Researcher: The target is a glutaredoxin domain-containing protein from Spirochaetota: MNLENLSIKEKEGLRKDHEIMVYALSTCIFCKKALAFLDANHFTYKYLFIDLIPFESKNAIKKELSERFKENVIFPFMVIDARKHLIGFIESEWKMALGA

The starting binder is a nanobody: EVQLVESGGGVVQPGRSLRLSCAASGFIDEDEAMHWVRQAPGKGLEWIGNISYSGSTEYNPSLKSLVTISRDDSTNTLYLQMNSLRAEDTAIYYCARGPYLSGSPERILYFIQYWGKGTLVTVSS

Predicted starting complex, target first:
């Protein structure tokens, strides 16, 4: 799936030491907490609400993430530096992964 | 599009019972469950319990004597029956959908995917 054709949102912050991509659901409470955490810690990041894009694109993204990371796709799904991932927003784990 | 709409909240006297409903769009997969979660004023989220694809129920041990989760597959409706309500049961009650996972109530919450907007239950004392 080519992500360039999707409504990926970008948030500019002072911290750019990581390339951060968050896949999320717009109605998910912990997805909102995850984005708020990134905002509060001033990270630059990209995010996509996969429940707001076409079903086919949503399924293609879920399949790609599952195959790439060998992981059940659970949101928020954070990809760090195109190679590491975390599923679910557990604040202590996100702090450790991002040096926050 | 997954939509979850809670109803049945309101003001209720202590000692009374209340049944909340959740109208769901679509059916869960074999590895999913429907959940009830609540948040009292000024408090964190508290997982109440779930009902799996197969109909098996699990409850937060601290609440299991007080609540019953059921569903009606013909109307795709989830229910939460609460008995002997107390002032501390005042909360926003959320219907939710997520993976069917074993674990502590706190861990299960982290993985819940779709949430309703919630319905307020106020137990006046």
């Amino acid at each position: 799936m080519n992500l360039e054709n999707l409504s990926i949102k970008e948030k500019e912050g002072l911290r750019k030491d990581h390339e951060i991509m968050v896949y999320a659901l717009s109605t998910c409470i912990f997805c909102k907490k995850a984005l708020a955490f990134l905002d509060a810690n001033h990270f630059t990041y990209k995010y996509l609400f996969i429940d707001l894009i076409p079903f086919e694109s949503k399924n293609a993204i879920k399949k790609e993430l599952s195959e790439r990371f060998k992981e059940n796709v659970i949101f928020p799904f954070m990809v760090i530096d195109a190679r590491k991932h975390l599923i679910g927003f557990i604040e202590s784990e996100w702090k450790m992964a991002l040096g926050a | 599009e997954v939509q979850l709409v809670e109803s049945g909240g309101g003001v209720v006297q202590p000692g009374r019972s209340l049944r909340l409903s959740c109208a769901a769009s679509g059916f869960i997969d074999e590895d999913e469950a429907m959940h009830w979660v609540r948040q009292a004023p000024g408090k964190g989220l508290e997982w109440i319990g779930n009902i799996s694809y197969s109909g098996s129920t699990e409850y937060n041990p601290s609440l299991k004597s007080l609540v019953t989760i059921s569903r009606d597959d013909s109307t795709n409706t989830l229910y939460l029956q609460m008995n002997s309500l107390r002032a501390e049961d005042t909360a926003i009650y959320y219907c939710a959908r997520g993976p069917y996972l074993s674990g502590s109530p706190e861990r299960i919450l982290y993985f819940i995917q779709y949430w309703g907007k919630g319905t307020l239950v106020t137990v006046s004392s």

Where do they meet?

Modeller: The structures and binding outcomes discussed here are all computed predictions, not measurements. Numbering runs sequentially along each chain, without an antibody scheme.

The site is largely hydrophobic. In the binder's CDR3 loop, Leu109 and Tyr110 rest against target Phe30, and Tyr110 also reaches target Ile90. Binder Phe111 covers target Ile74 and Ile87, while binder Gln113 and Tyr114 share target Leu25. From the framework, Leu45, Tyr94 and Trp115 meet the target stretch from Cys28 to the helical Ile29 and Phe30.

Researcher: With that as the parent sequence, what does p.Gln113Met do?

Modeller: Predicted binding is much weaker. Gln113 lies against target Leu25, Ile74 and Phe75 and hydrogen-bonds to the Phe75 backbone. Methionine has similar length but no amide, which may be why the variant has no reliable placement on the target.

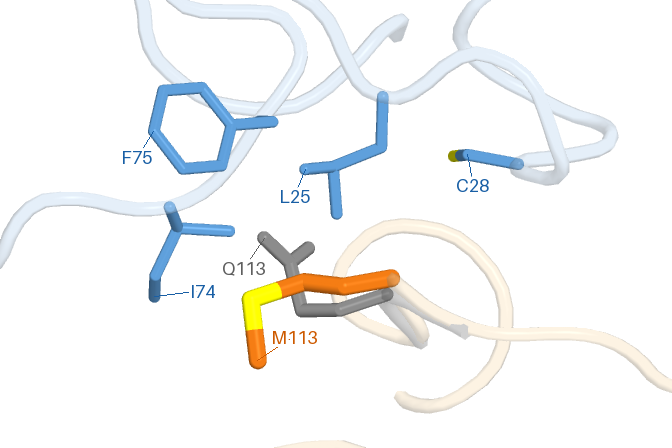
The p.Gln113Met variant is overlaid on the parent pose, with the old side chain gray, the new one orange, and target Leu25, Cys28, Ile74 and Phe75 blue. Throughout, dashed lines are the polar contacts of just the one model drawn; the description keeps to bonds found in a majority of the models.

Researcher: What about p.Tyr114Phe, next door?

Modeller: It is a far poorer predicted binder. Tyr114 touches target Leu25, and although phenylalanine keeps the ring, the binding orientation becomes uncertain. The hydroxyl seems to matter, though the starting contacts do not show why.

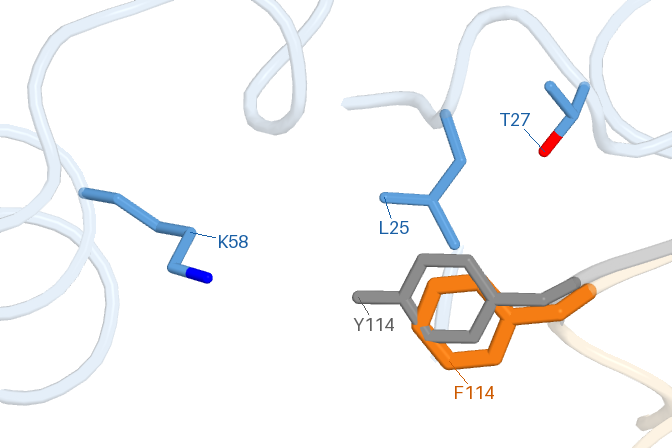
The replacement p.Tyr114Phe is shown with target Leu25, Thr27 and Lys58.

Researcher: And p.Leu109Ile, earlier in CDR3?

Modeller: That is expected to reduce affinity sharply. Leucine leans on target Phe30, whereas its isomer yields no dependable complex. Both are hydrophobic, so branching closer to the backbone may spoil the fit.

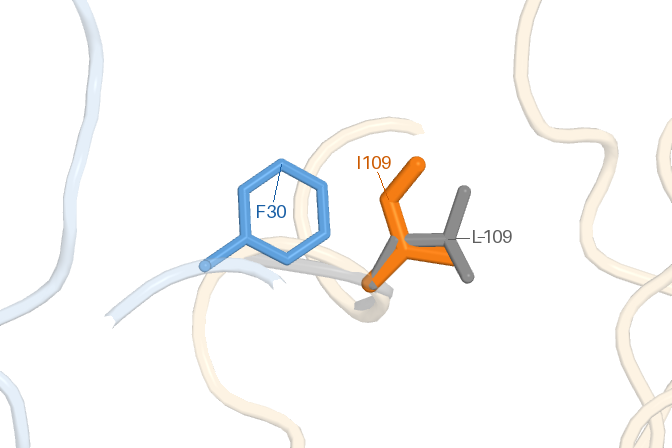
Target Phe30 appears beside p.Leu109Ile.

Researcher: How does p.Tyr114Leu fare?

Modeller: The predicted effect is strongly negative. Leucine could in principle take over tyrosine's contact with target Leu25, but the variant cannot be placed with confidence. Hydrophobicity alone appears insufficient here.

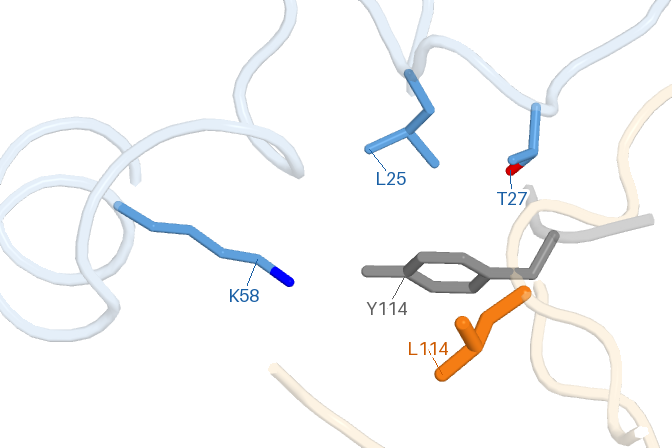
Target Leu25, Thr27 and Lys58 are drawn around p.Tyr114Leu.

Researcher: What happens with p.Tyr110Leu?

Modeller: It is predicted to strengthen binding. Leucine keeps the contact with target Phe30 and gives up the one with Ile90, while binder Trp115 gains target Thr27. A smaller hydrophobic side chain may let the neighbouring residues settle more closely. This variant becomes the parent sequence.

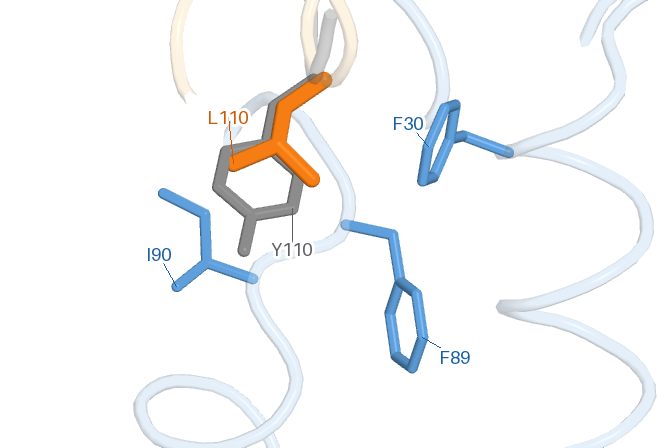
The replacement p.Tyr110Leu is shown with target Phe30, Phe89 and Ile90.

Researcher: On that parent, what does p.Gln113Val do?

Modeller: Predicted binding is far weaker. Glutamine's packing and its hydrogen bond to target Phe75 give way to an uncertain arrangement. Valine is shorter and has no side-chain hydrogen-bonding group, so it probably cannot fill the same role.

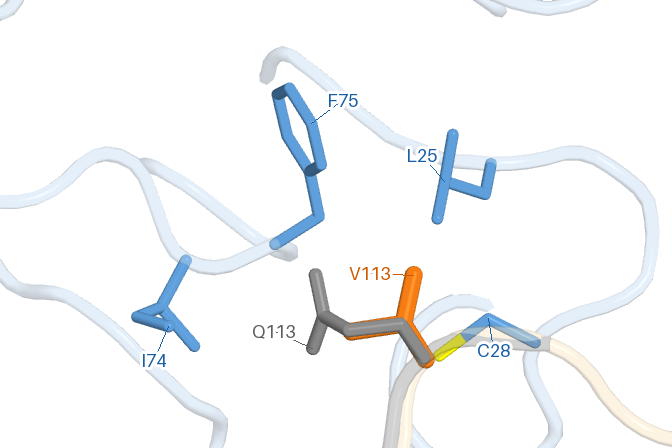
The p.Gln113Val variant is laid onto the parent pose beside target Leu25, Cys28, Ile74 and Phe75.

Researcher: Suppose p.Leu110Tyr, p.Phe111Tyr and p.Tyr114Ile come together.

Modeller: The combination is expected to reduce affinity greatly, and no trustworthy pose emerges. It restores the bulky ring near target Phe30, adds a hydroxyl to the ring that meets target Ile74 and Ile87 in the parent, and removes the tyrosine on target Leu25. Their shares of the loss cannot be separated.

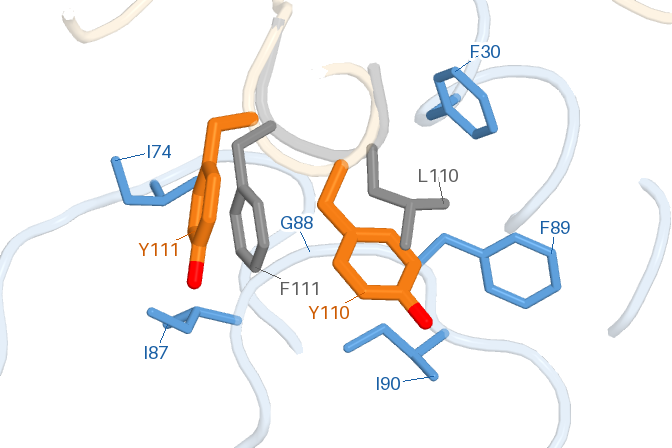
Overlaid on the parent pose, p.Leu110Tyr and p.Phe111Tyr appear with target Phe30, Ile74, Ile87 and Ile90.

Researcher: And p.Leu109Asp with p.Leu110Ile and p.Tyr114Val?

Modeller: This is a much poorer predicted binder, with no well-defined interface. Both parent leucines touch target Phe30, where aspartate's charge would plausibly be costly to bury. However, the tyrosine against target Leu25 also goes, so no single replacement takes the blame.

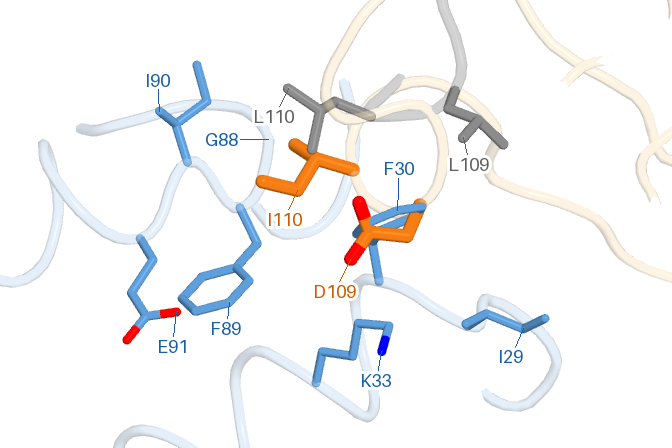
Overlaid on the parent pose, p.Leu110Ile and p.Leu109Asp appear with target residues including Ile29, Phe30, Lys33 and Ile90.

Researcher: What does p.Tyr114Phe do now that the parent carries Leu110?

Modeller: Again, it is predicted to weaken binding severely. The parent's tyrosine sits on target Leu25, but the variant's contacts are unresolved. Seeing this in both backgrounds supports a role for the polar tip.

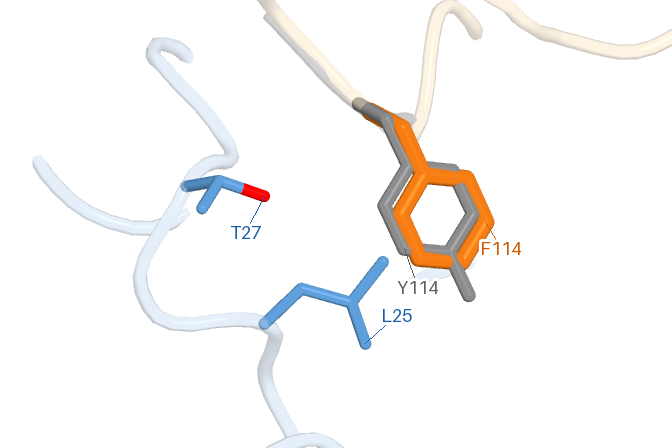
Target Leu25 and Thr27 are drawn beside p.Tyr114Phe.

Researcher: What about a larger side chain, with p.Gln113Trp?

Modeller: The predicted effect is strongly negative. Tryptophan keeps glutamine's partners, including the hydrogen bond to the target Phe75 backbone, and adds target Cys28, but the nanobody shifts. Binder Asp31 gains a salt bridge with target Lys62, and binder Pro99 and Leu101 reach target Ile74. Meanwhile, binder Leu45 and Leu109 leave target Phe30, and binder Tyr94 leaves target Ile29. The hold on that helix appears to be worth more than the new contacts.

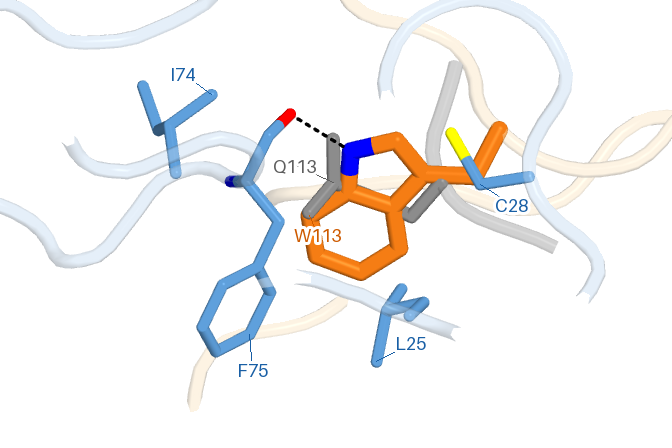
The replacement p.Gln113Trp is shown with target Leu25, Cys28, Ile74 and Phe75.

Researcher: How do p.Leu109Ile, p.Phe111Tyr and p.Tyr114Leu behave together?

Modeller: Predicted binding is much weaker. The parent residues meet target Phe30, Ile74, Ile87 and Leu25, while the variant finds no convincing position. The replacements at 109 and 114 are each damaging alone in the starting design, so this says little about tyrosine at 111.

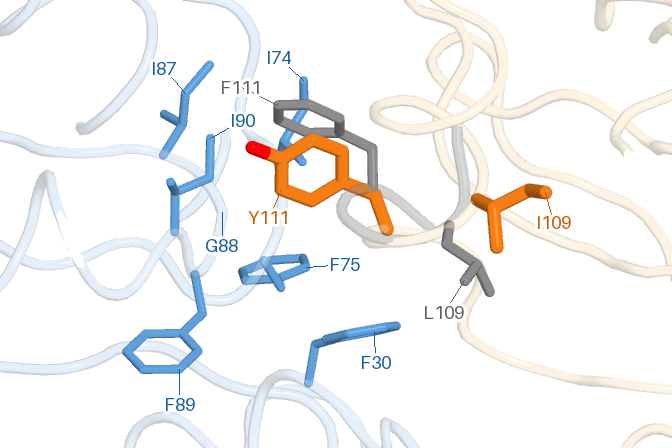
Target residues including Phe30, Ile74, Phe75 and Ile87 accompany p.Phe111Tyr and p.Leu109Ile.

Researcher: And p.Leu110Asn alone?

Modeller: It is expected to reduce affinity substantially. Asparagine is close to leucine in size but brings a polar amide to the position touching target Phe30, and the complex becomes uncertain. Being smaller than tyrosine is apparently useful only if the side chain is also nonpolar.

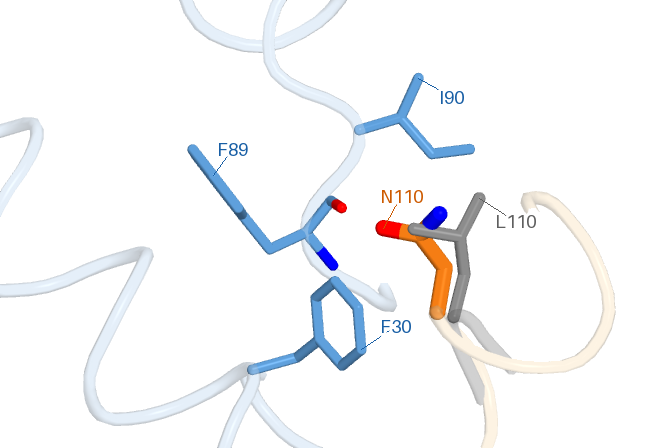
Target Phe30, Phe89 and Ile90 are drawn around p.Leu110Asn.

Researcher: What is the effect of p.Gln113Ile?

Modeller: The variant is a far poorer predicted binder. Isoleucine might suit the nonpolar surfaces of target Leu25 and Ile74, but it cannot offer glutamine's hydrogen bond to the target Phe75 backbone. As with methionine and valine, that may explain its uncertain placement.

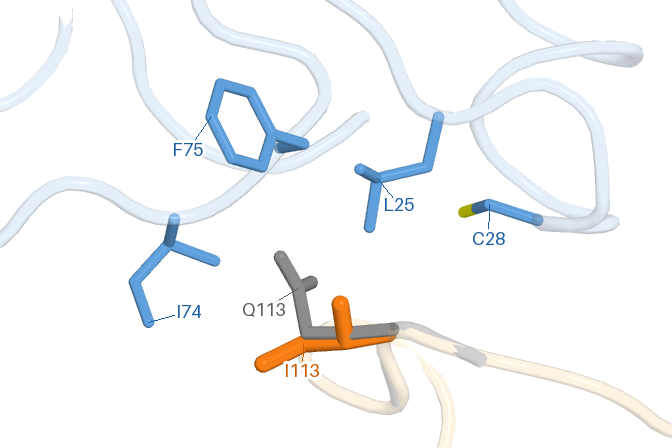
The p.Gln113Ile variant is laid onto the parent pose beside target Leu25, Cys28, Ile74 and Phe75.

Researcher: What comes of p.Ile28Leu in CDR1, p.Tyr53Ser in CDR2 and p.Leu110Val in CDR3?

Modeller: That variant is a better predicted binder. Val110 retains target Phe30 and adds Gly88 and Ile90, suggesting that a compact hydrophobic group fits well between the helix and that loop. Binder positions 28 and 53 make no persistent target contact before or after. Valine is the most visible explanation, but its effect is not isolated. All three replacements pass into the parent sequence.

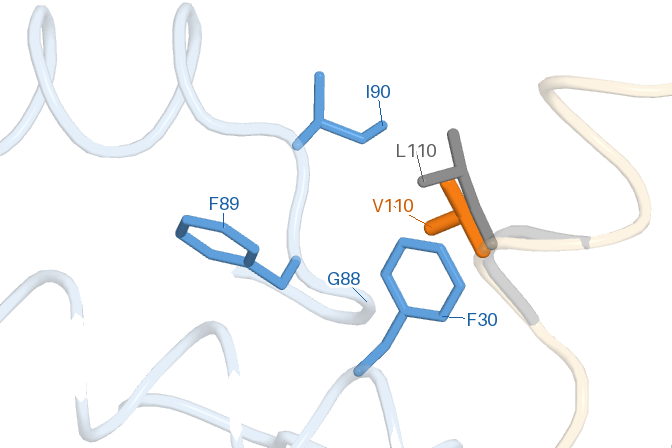
The replacement p.Leu110Val is shown with target Phe30, Gly88, Phe89 and Ile90.

Researcher: What about p.Phe111Leu?

Modeller: It is predicted to weaken binding markedly. In this parent, Phe111 spans target Ile74, Ile87 and Gly88. Leucine reaches only Ile74, and binder Val110 also loses target Gly88. The broad ring probably bridges this patch and helps position its neighbour.

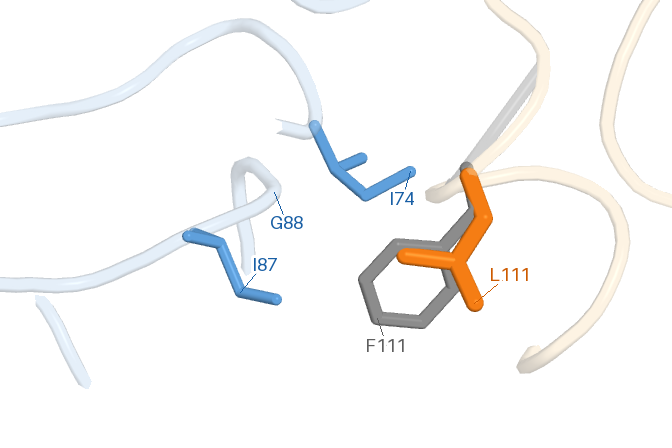
Target Ile74, Ile87 and Gly88 appear beside p.Phe111Leu.

Researcher: How does p.Tyr114Arg compare?

Modeller: Predicted binding is essentially unchanged. Arginine keeps the contact with target Leu25, and binder Trp115 gains a backbone-to-backbone hydrogen bond with target Thr27, but the new positive charge sits near target Lys58. The gain and the repulsion may offset each other. Like tyrosine, arginine offers a long body with a polar end, although the parent here differs from those of the other variants at 114. Tyr114 stays.

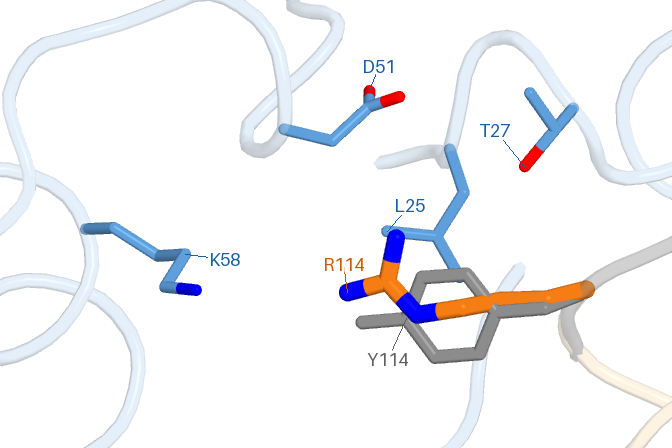
The replacement p.Tyr114Arg is shown with target Leu25, Thr27, Asp51 and Lys58.

Researcher: And p.Leu109Arg?

Modeller: The predicted effect is heavily negative. Leucine's contact with target Phe30 gives way to an unresolved complex. A long, charged side chain presumably suits this nonpolar spot poorly, given that even isoleucine is disfavored.

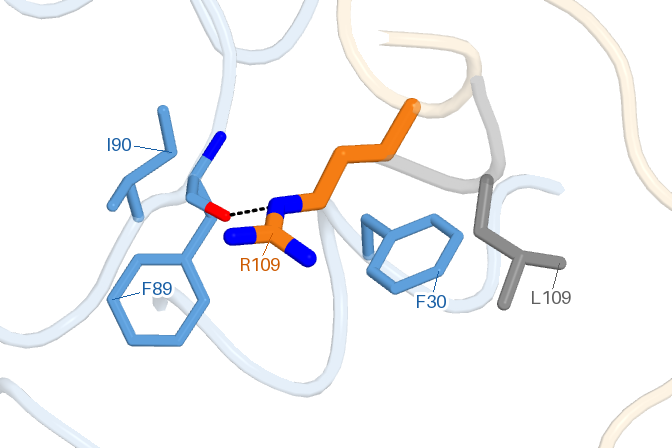
Target Phe30, Phe89 and Ile90 are drawn with p.Leu109Arg.

Researcher: What does p.Ile112Leu do in CDR3?

Modeller: It is expected to enhance affinity. Either side chain only grazes target Cys28, but binder Tyr114 now hydrogen-bonds to target Lys58. The benefit may be indirect, with altered branching letting the loop present that tyrosine better. The replacement is kept.

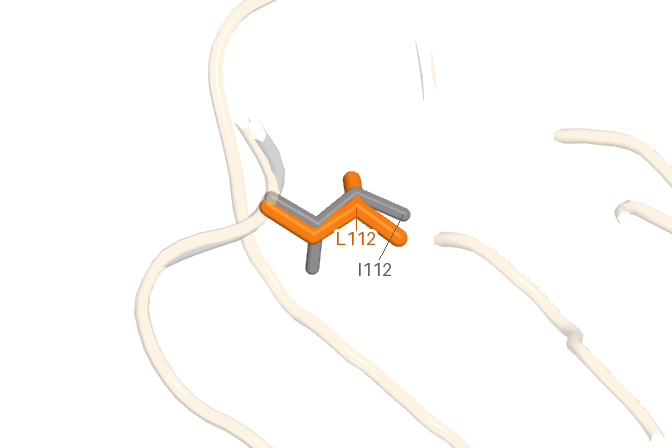
The replacement p.Ile112Leu is shown with no target residue near enough to draw.

Researcher: Which design is best overall?

Modeller: The one carrying p.Ile28Leu, p.Tyr53Ser, p.Tyr110Val and p.Ile112Leu relative to the start. It is a far better predicted binder, with a confidently modelled interface: EVQLVESGGGVVQPGRSLRLSCAASGFLDEDEAMHWVRQAPGKGLEWIGNISSSGSTEYNPSLKSLVTISRDDSTNTLYLQMNSLRAEDTAIYYCARGPYLSGSPERILVFLQYWGKGTLVTVSS

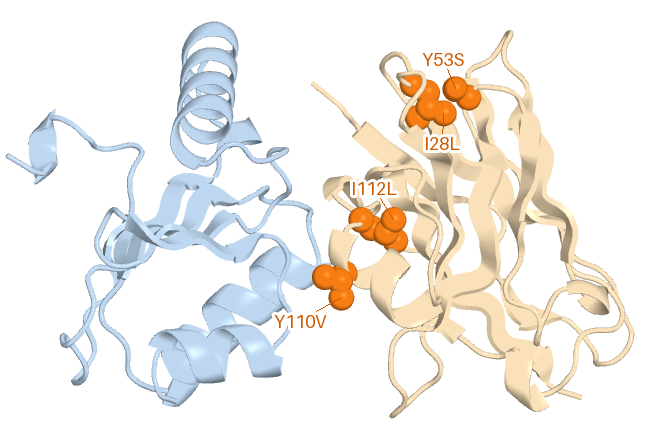
The whole final complex shows the target in pale blue, the binder in pale orange, and side chains differing from the start as orange spheres.

Researcher: So what does this target want from a binder?

Modeller: The predictions favor close hydrophobic packing around target Ile29 and Phe30, supplied by binder Leu45, Tyr94, Leu109 and Trp115. They favor a compact nonpolar residue at 110 and phenylalanine at 111. Position 113 does best with glutamine, which bonds to the target Phe75 backbone without excess bulk. At 114 they prefer a long, polar-tipped side chain: with leucine at 112, tyrosine reaches target Lys58. Binder Glu1 also forms a salt bridge with that lysine and touches target Asp51.

They disfavor charge or altered branching at 109, a polar amide at 110, loss of the ring at 111, purely nonpolar residues at 113 or 114, and new contacts gained at the expense of the hold on target Ile29 and Phe30.